# Designing a minibinder for translationally-controlled tumor protein

The surface this binder covers on its target, a eukaryotic translationally-controlled tumor protein homolog, spans a helix with an exposed valine, a largely polar loop leading into it, and another loop carrying a methionine and acidic side chains. The binder has 73 residues and meets this surface mainly with its first and third helices. Every structure and every effect on binding described here is computed, not measured.

Target sequence: MIIYKDIVSGDEMFSDAYKMKVLDDYFYELEGKITTEKGGIDESAIGGNASAEDAVEGLEESGTTGCNIVIAQRLQETQFTKAQYKVYIKDYSKKVLEYLTKNKPERVDGFKAASAAGMKRVMGNFKNWQFFTGEKMDQDGMVALMDYREDGKTPYMLFFKDGLEEEKF

Starting binder: NLEELKAEKERLKLGYRAFMKAVVRARRSPPSSPARKFFRSKEGEEFTKKVREQFQEKSTELLQKIWAAEEAQ

Folding the sequences together gives this model.
């Protein structure tokens, strides 16, 4: 099992359990599905006895509905204006480049070469993205992007390929 | 100056992390906890969102100032 960790926050962003491909030599693209998970929020804190209907009423009485990747990885939605994102991504990209220069120098040229097309994709679709941090909500960490396929029902997510470190279990 | 701006950015990052850790801890509290009930509610989500927006706005400002100060050097 391979886990993909954000080099900035250390958060597990996803694992090799999902259908994924490389996009633009800049992203991993993961395909998800909309699901409803009963007790996707901490079931031990809900009080686990047999009469769960008597448990404290939560915000999500029928469970959590959303992208399976977001739910399973405990990714946290956030928001950006276009101006805020441009500042964020400039800073984040500098951190990725510094990491690559020190740890994966063979990737530096590829990352630089792919960044213009990658950013054109992000900016050309900016109004449609939903943005997600890792579980810790690190202010400087990776922010994943989510949109839907043309069917309006199949979510997909983009993660910055060079901002991830693989960890085997 | 640049040193002061970087220190302010670091304090902001630490403050944001502390706030979000408290939110996560509250959301994971026992079901009887008023803090859990609040932070899982629509009102609690809205509150958390507004605080995140304030930190994001300030982070944007500080990064721009830091870059401007770096160019002046």
């Amino acid at each position: 099992m391979i886990i993909y960790k954000d080099i900035v926050s250390g958060d597990e962003m996803f694992s090799d359990a999902y259908k994924m491909k490389v996009l633009d030599d800049y992203f991993y693209e993961l395909e998800g599905k909309i699901t409803t998970e009963k007790g996707g929020i901490d079931e031990s804190a809900i009080g686990g006895n047999a009469s769960a209907e008597d448990a404290v009423e939560g915000l999500e009485e029928s469970g959590t509905t959303g992208c399976n990747i977001v739910i399973a990885q405990r990714l946290q939605e956030t928001q950006f204006t276009k101006a805020q994102y441009k500042v964020y991504i400039k800073d984040y990209s500098k951190k990725v480049l510094e990491y690559l220069t020190k740890n994966k120098p063979e990737r530096v040229d590829g990352f630089k070469a792919a960044s213009a097309a990658g950013m054109k994709r992000v900016m050309g679709n900016f109004k449609n993205w939903q943005f997600f941090t890792g579980e810790k909500m690190d202010q400087d960490g990776m922010v994943a992007l989510m949109d839907y396929r043309e069917d309006g029902k199949t979510p997909y997510m983009l993660f910055f390929k060079d901002g991830l470190e693989e960890e085997k279990f | 100056n640049l040193e002061e701006l970087k220190a302010e950015k670091e304090r902001l990052k630490l403050g944001y992390r502390a706030f979000m850790k408290a939110v996560v801890r509250a959301r994971r509290s026992p079901p009887s906890s008023p803090a859990r009930k609040f932070f899982r509610s629509k009102e609690g989500e809205e509150f958390t969102k507004k605080v995140r927006e304030q930190f994001q706005e300030k982070s944007t400002e500080l990064l721009q100032k830091i870059w401007a100060a770096e160019e002046a050097q």

Each round makes its swaps on the best design so far. Residues belong to the binder unless marked as the target's.

Round 1. K13H+K42V+E70D changes Lys13, which forms a salt bridge with target Asp140; Lys42, which has no steady contact; and Glu70, which grazes target Lys94. The variant ranks far lower than the start, and the model cannot place it reliably. Losing the salt bridge is a plausible cause, though the swaps are not separated.

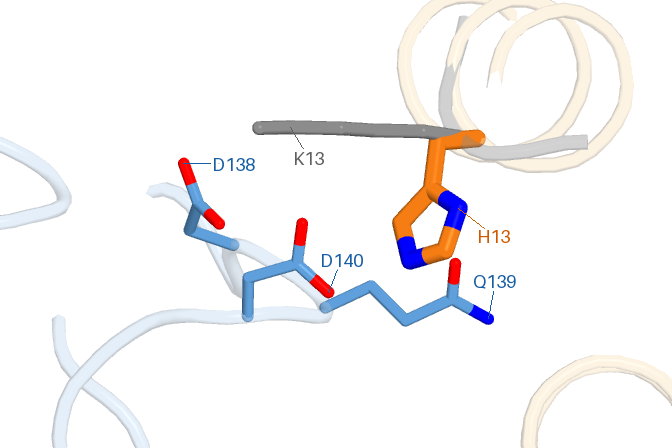
K13H, overlaid on the earlier pose near target Asp138, Gln139 and Asp140, with the old side chain gray, the new one orange and target residues blue. These views use one predicted model apiece and draw its polar contacts as dashes; the text goes by what most predictions agree on, which may be fewer bonds.

Round 2. Y16F removes the hydroxyl from Tyr16, which rests against target Met137 and Gln139 from helix 1. The swap is predicted to be tolerated, but is not kept. The binder shifts and Phe16 retains the Gln139 contact, so the hydroxyl seems dispensable here.

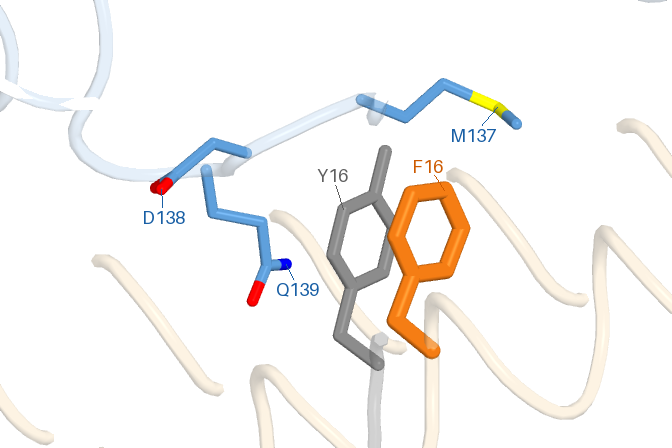
Y16F beside target Met137, Asp138 and Gln139.

Round 3. Q64L replaces Gln64, which lies on helix 3 against target Val87. It scores far above the start and is carried forward. Leu64 touches the same valine, probably a better match for its nonpolar surface than an amide. The binder also shifts, bringing Pro31 onto target Asp54, Glu57 and Gly58 and separating Arg28 from the like-charged target Arg74.

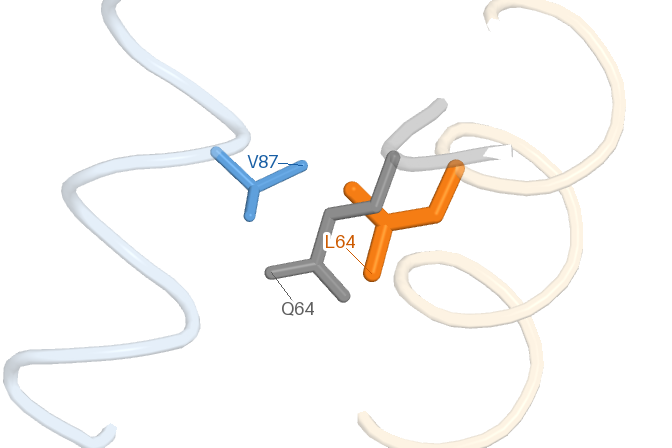
Q64L beside target Val87.

Round 4. E53L replaces Glu53 on helix 3, a hydrogen-bond partner of target Gln79. It ranks about level with the best design so far and is set aside. Leu53 settles against target Gln79 and Phe80, perhaps trading the bond for packing of similar worth.

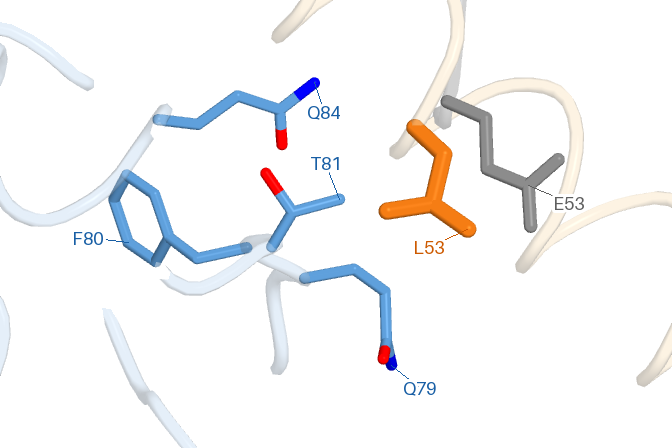
E53L with target Gln79, Phe80, Thr81 and Gln84.

Round 5. S32H changes the loop residue Ser32, which hydrogen-bonds to target Asp54. By the model, binding is about as likely as before, and serine stays. His32 finds no lasting partner and Pro31 loses some packing, suggesting that these loop contacts contribute little.

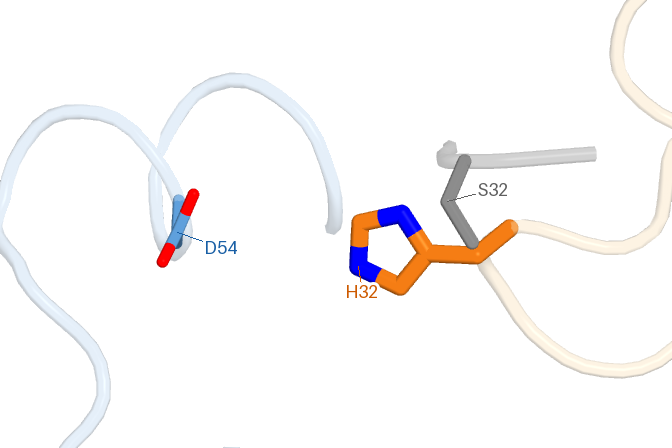
S32H near target Asp54.

Round 6. K9Y+S29Y+R52H alters Lys9, salt-bridged to target Asp140; loop residue Ser29, which brushes target Ile41; and Arg52, which lies against target Gln79 and hydrogen-bonds to it. The variant ranks lower. Tyr9 hydrogen-bonds to Asp140, Tyr29 has no steady partner, and His52 contacts target Thr78 and Gln79. In the shifted pose, Lys13 loses its bridge to target Asp138 and Arg17 releases target Lys136, so a weaker hold on the acidic loop may be responsible.

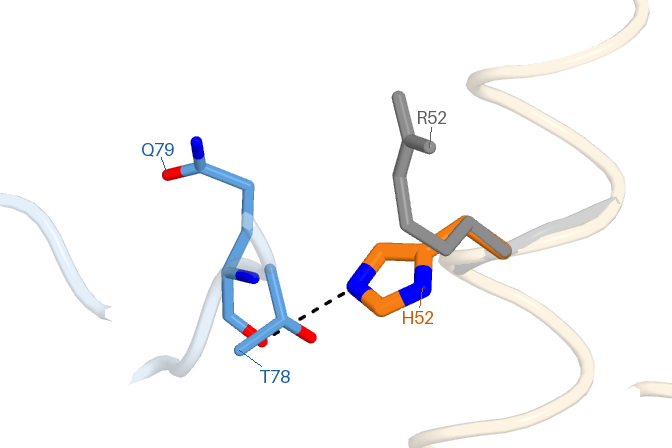
R52H near target Thr78 and Gln79, with the old binder overlaid on the new pose.

Round 7. P31H+S32K+E70D changes Pro31, lying on target Asp54, Glu57 and Gly58; Ser32, bonded to that aspartate; and Glu70, now without a steady contact. The set is predicted to be tolerated and is not adopted. His31 disengages, while Lys32 and Arg40 form salt bridges with target Glu57 and Glu61, respectively. Contacts in this region appear interchangeable.

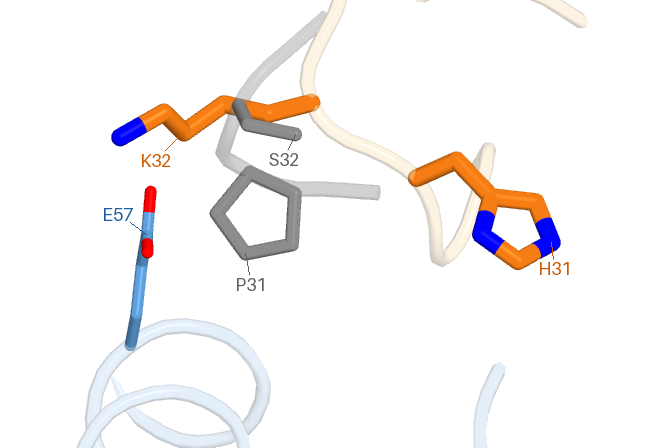
P31H+S32K near target Glu57, with the old binder overlaid on the new pose.

Round 8. R17Q+L63F+E70W replaces Arg17, which bonds to the backbone of target Lys136 and leans on target Met137; Leu63, seated on target Val87 and Asp91; and the unengaged Glu70. The result is far less likely to bind, by the model, and has no trustworthy pose. A lost arginine contact or crowding by the larger rings could be the cause.

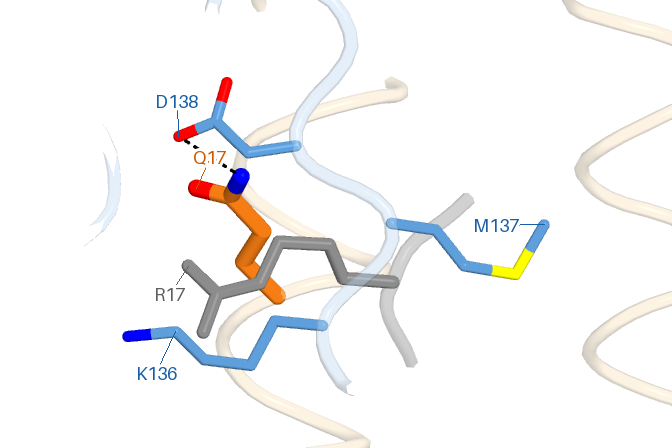
R17Q with target Lys136, Met137 and Asp138.

Round 9. Q56V replaces Gln56 on helix 3, which bonds to the backbone of target Gln79 and touches target Phe80 and Gln84. The swap is predicted to be advantageous and joins Q64L. Val56 keeps the packing without the bond, and as the binder shifts, Arg52 bonds to the backbone of target Glu77. A compact side chain may seat the helix better among these particular neighbors.

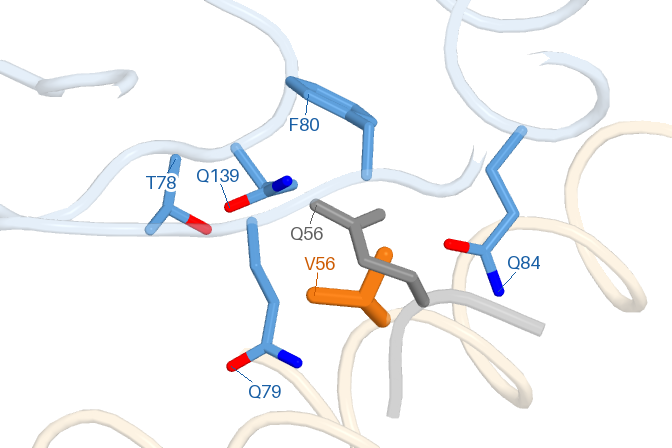
Q56V among target Gln79, Phe80 and Gln84.

Round 10. L12N+R52L+E53L changes Leu12, which has no steady contact; Arg52, which meets target Glu77, Thr78 and Gln79; and Glu53, bonded to that glutamine. The variant ranks higher, and all three swaps are kept. With another shift in pose, Asn12 bonds to target Gln139 and Tyr16 to target Thr78. Both leucines cover target Gln79, and Leu53 also reaches target Phe80 and bonds through its backbone to target Gln84. E53L alone is neutral in round 4, so the gain probably needs the other swaps or the new context.

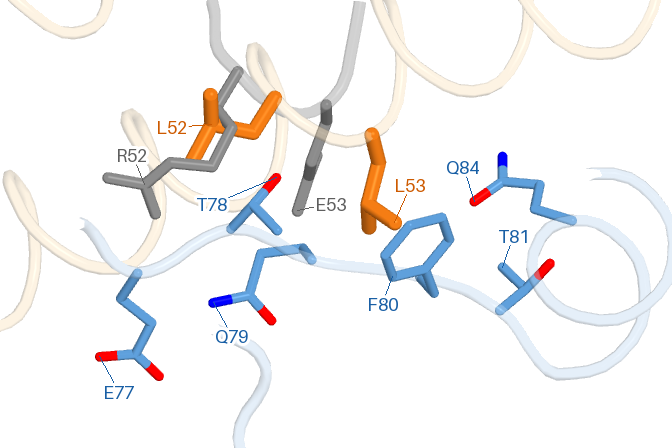
R52L+E53L along target Glu77 to Thr81 and Gln84.

Round 11. E57V replaces the binder's Glu57, which hydrogen-bonds from helix 3 to target Gln84. It scores far below the best design so far. Val57 still touches Gln84, but its side chain cannot hydrogen-bond, which suggests that this spot needs a polar partner.

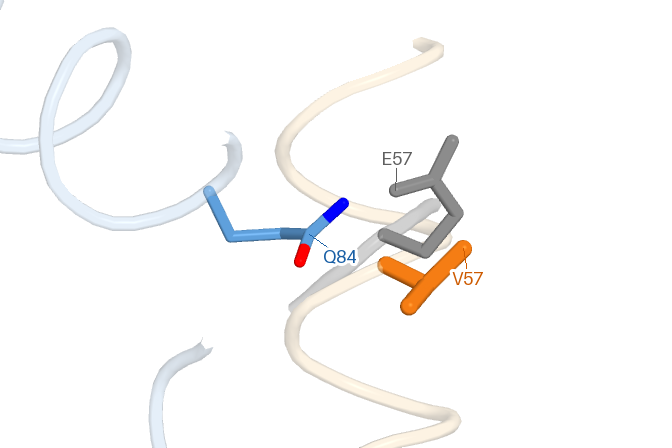
E57V beside target Gln84.

Round 12. R36Y changes Arg36 on helix 2, which bonds to the backbone of target Glu61. The ranking hardly moves, and arginine stays. Tyr36 only skims target Ser62, so the lost bond seems to matter little.

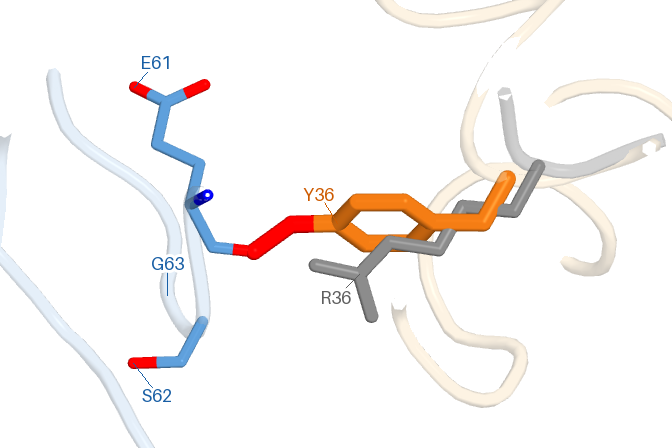
R36Y near target Glu61, Ser62 and Gly63.

Round 13. P31R+R36Q+V56S alters Pro31, which now grazes target Glu61; Arg36, bonded to that residue's backbone; and Val56, set against target Phe80 and Gln84. The variant scores about the same and is not kept. Arg31 forms a salt bridge with target Glu61, Gln36 lets go, and Ser56 bonds to the backbone of target Gln79 while touching Gln84. The new polar contacts may offset the losses.

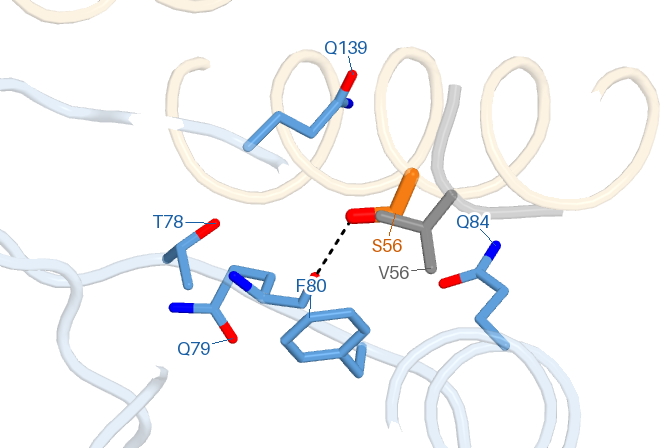
V56S among target Gln79, Phe80 and Gln84.

Round 14. M20F+R40N+V56Q changes Met20, resting on target Gln76 and Met137; Arg40, bonded to the backbone of target Glu61; and Val56, against target Phe80 and Gln84. The combination is predicted to be tolerated, leaving the best design so far unchanged. Phe20 extends its packing to target Glu77 and Thr78, Asn40 disengages, and Gln56 bonds to target Thr78 and the Gln79 backbone. The broader packing at position 20 might compensate for undoing round 9.

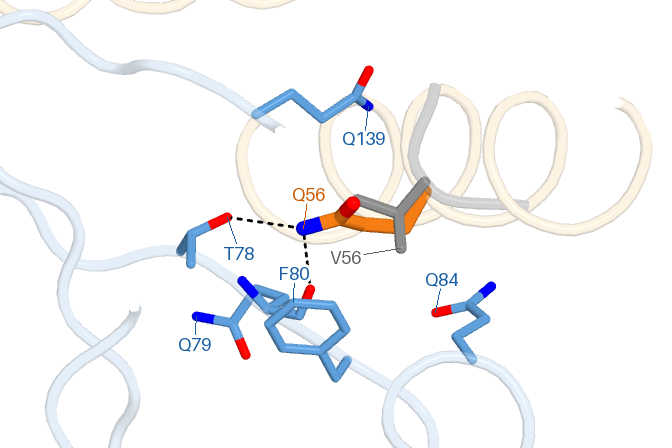
V56Q with target Thr78, Gln79, Phe80 and Gln84.

Round 15. K13E+V24E+S59G replaces Lys13, salt-bridged to target Asp138 and Asp140; Val24, lightly touching target Gln76 and Met137; and Ser59, against target Gln139. The variant ranks far lower. The pose moves, and none of the new residues holds a contact. Charge reversal beside the aspartates is a likely cause, echoing round 1, though glycine may also destabilize helix 3.

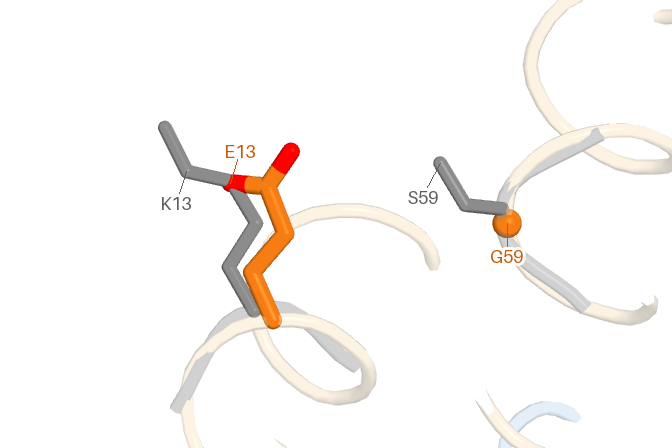
K13E+S59G, with the old binder overlaid on the new pose and no target residue near enough to draw.

Round 16. Y16L+K49Q+W67S changes Tyr16, which meets target Thr78 and Gln139; Lys49, against target Gln79; and Trp67, spread over target Val87, Lys90 and Asp91. The set is predicted to be severely damaging. In a shifted pose, Leu16 keeps Gln139 but lacks the Thr78 bond, Gln49 bonds to Gln79, and Ser67 loses hold of the target helix. Removing the broad tryptophan ring plausibly costs most, but no variant isolates it.

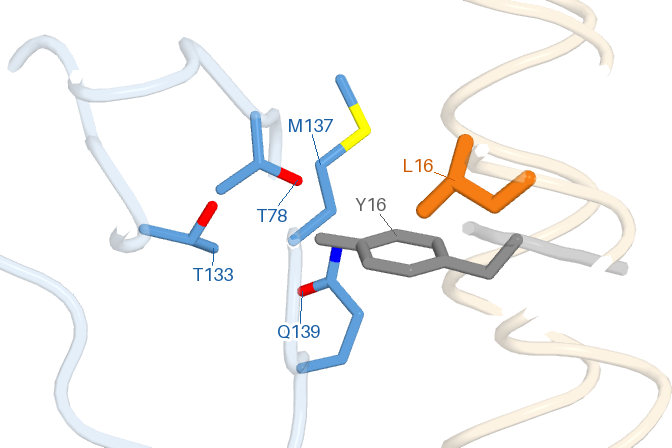
Y16L among target Thr78, Thr133, Met137 and Gln139.

The best design overall comes from round 10. It carries L12N+R52L+E53L+Q56V+Q64L and ranks far higher than the start, with a confidently predicted interface.

Final binder: NLEELKAEKERNKLGYRAFMKAVVRARRSPPSSPARKFFRSKEGEEFTKKVLLQFVEKSTELLLKIWAAEEAQ

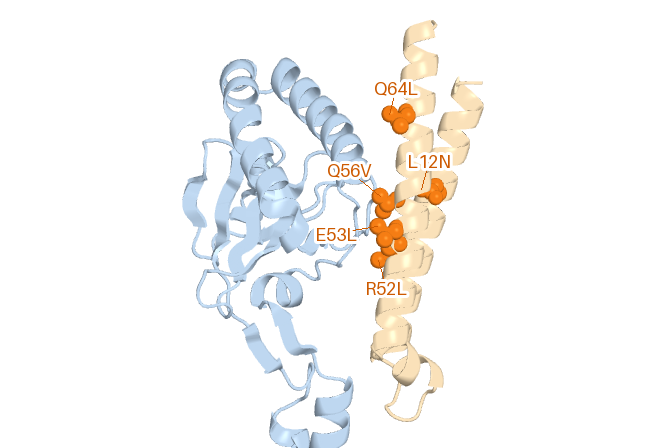
The final complex, with the target pale blue, the binder pale orange and side chains that differ from the start as orange spheres.

Against the target helix around Val87, the predictions favor nonpolar side chains. The binder's Leu64 has the clearest support, with Leu63 and Trp67 alongside. Over target Gln79 and Phe80, they favor the set of Leu52, Leu53 and Val56, although position 56 accepts polar residues in some combinations. Binder position 57 should keep a hydrogen-bonding partner for target Gln84.

At the target's acidic loop, the predictions favor a positively charged helix 1, with Lys9 and Lys13 facing the aspartates and Arg17 on the backbone, though this evidence comes from combined swaps. The binder's positions 31, 32, 36 and 40 appear permissive. The changes to avoid are removing or reversing the helix 1 charges, shrinking Trp67 and making position 57 nonpolar.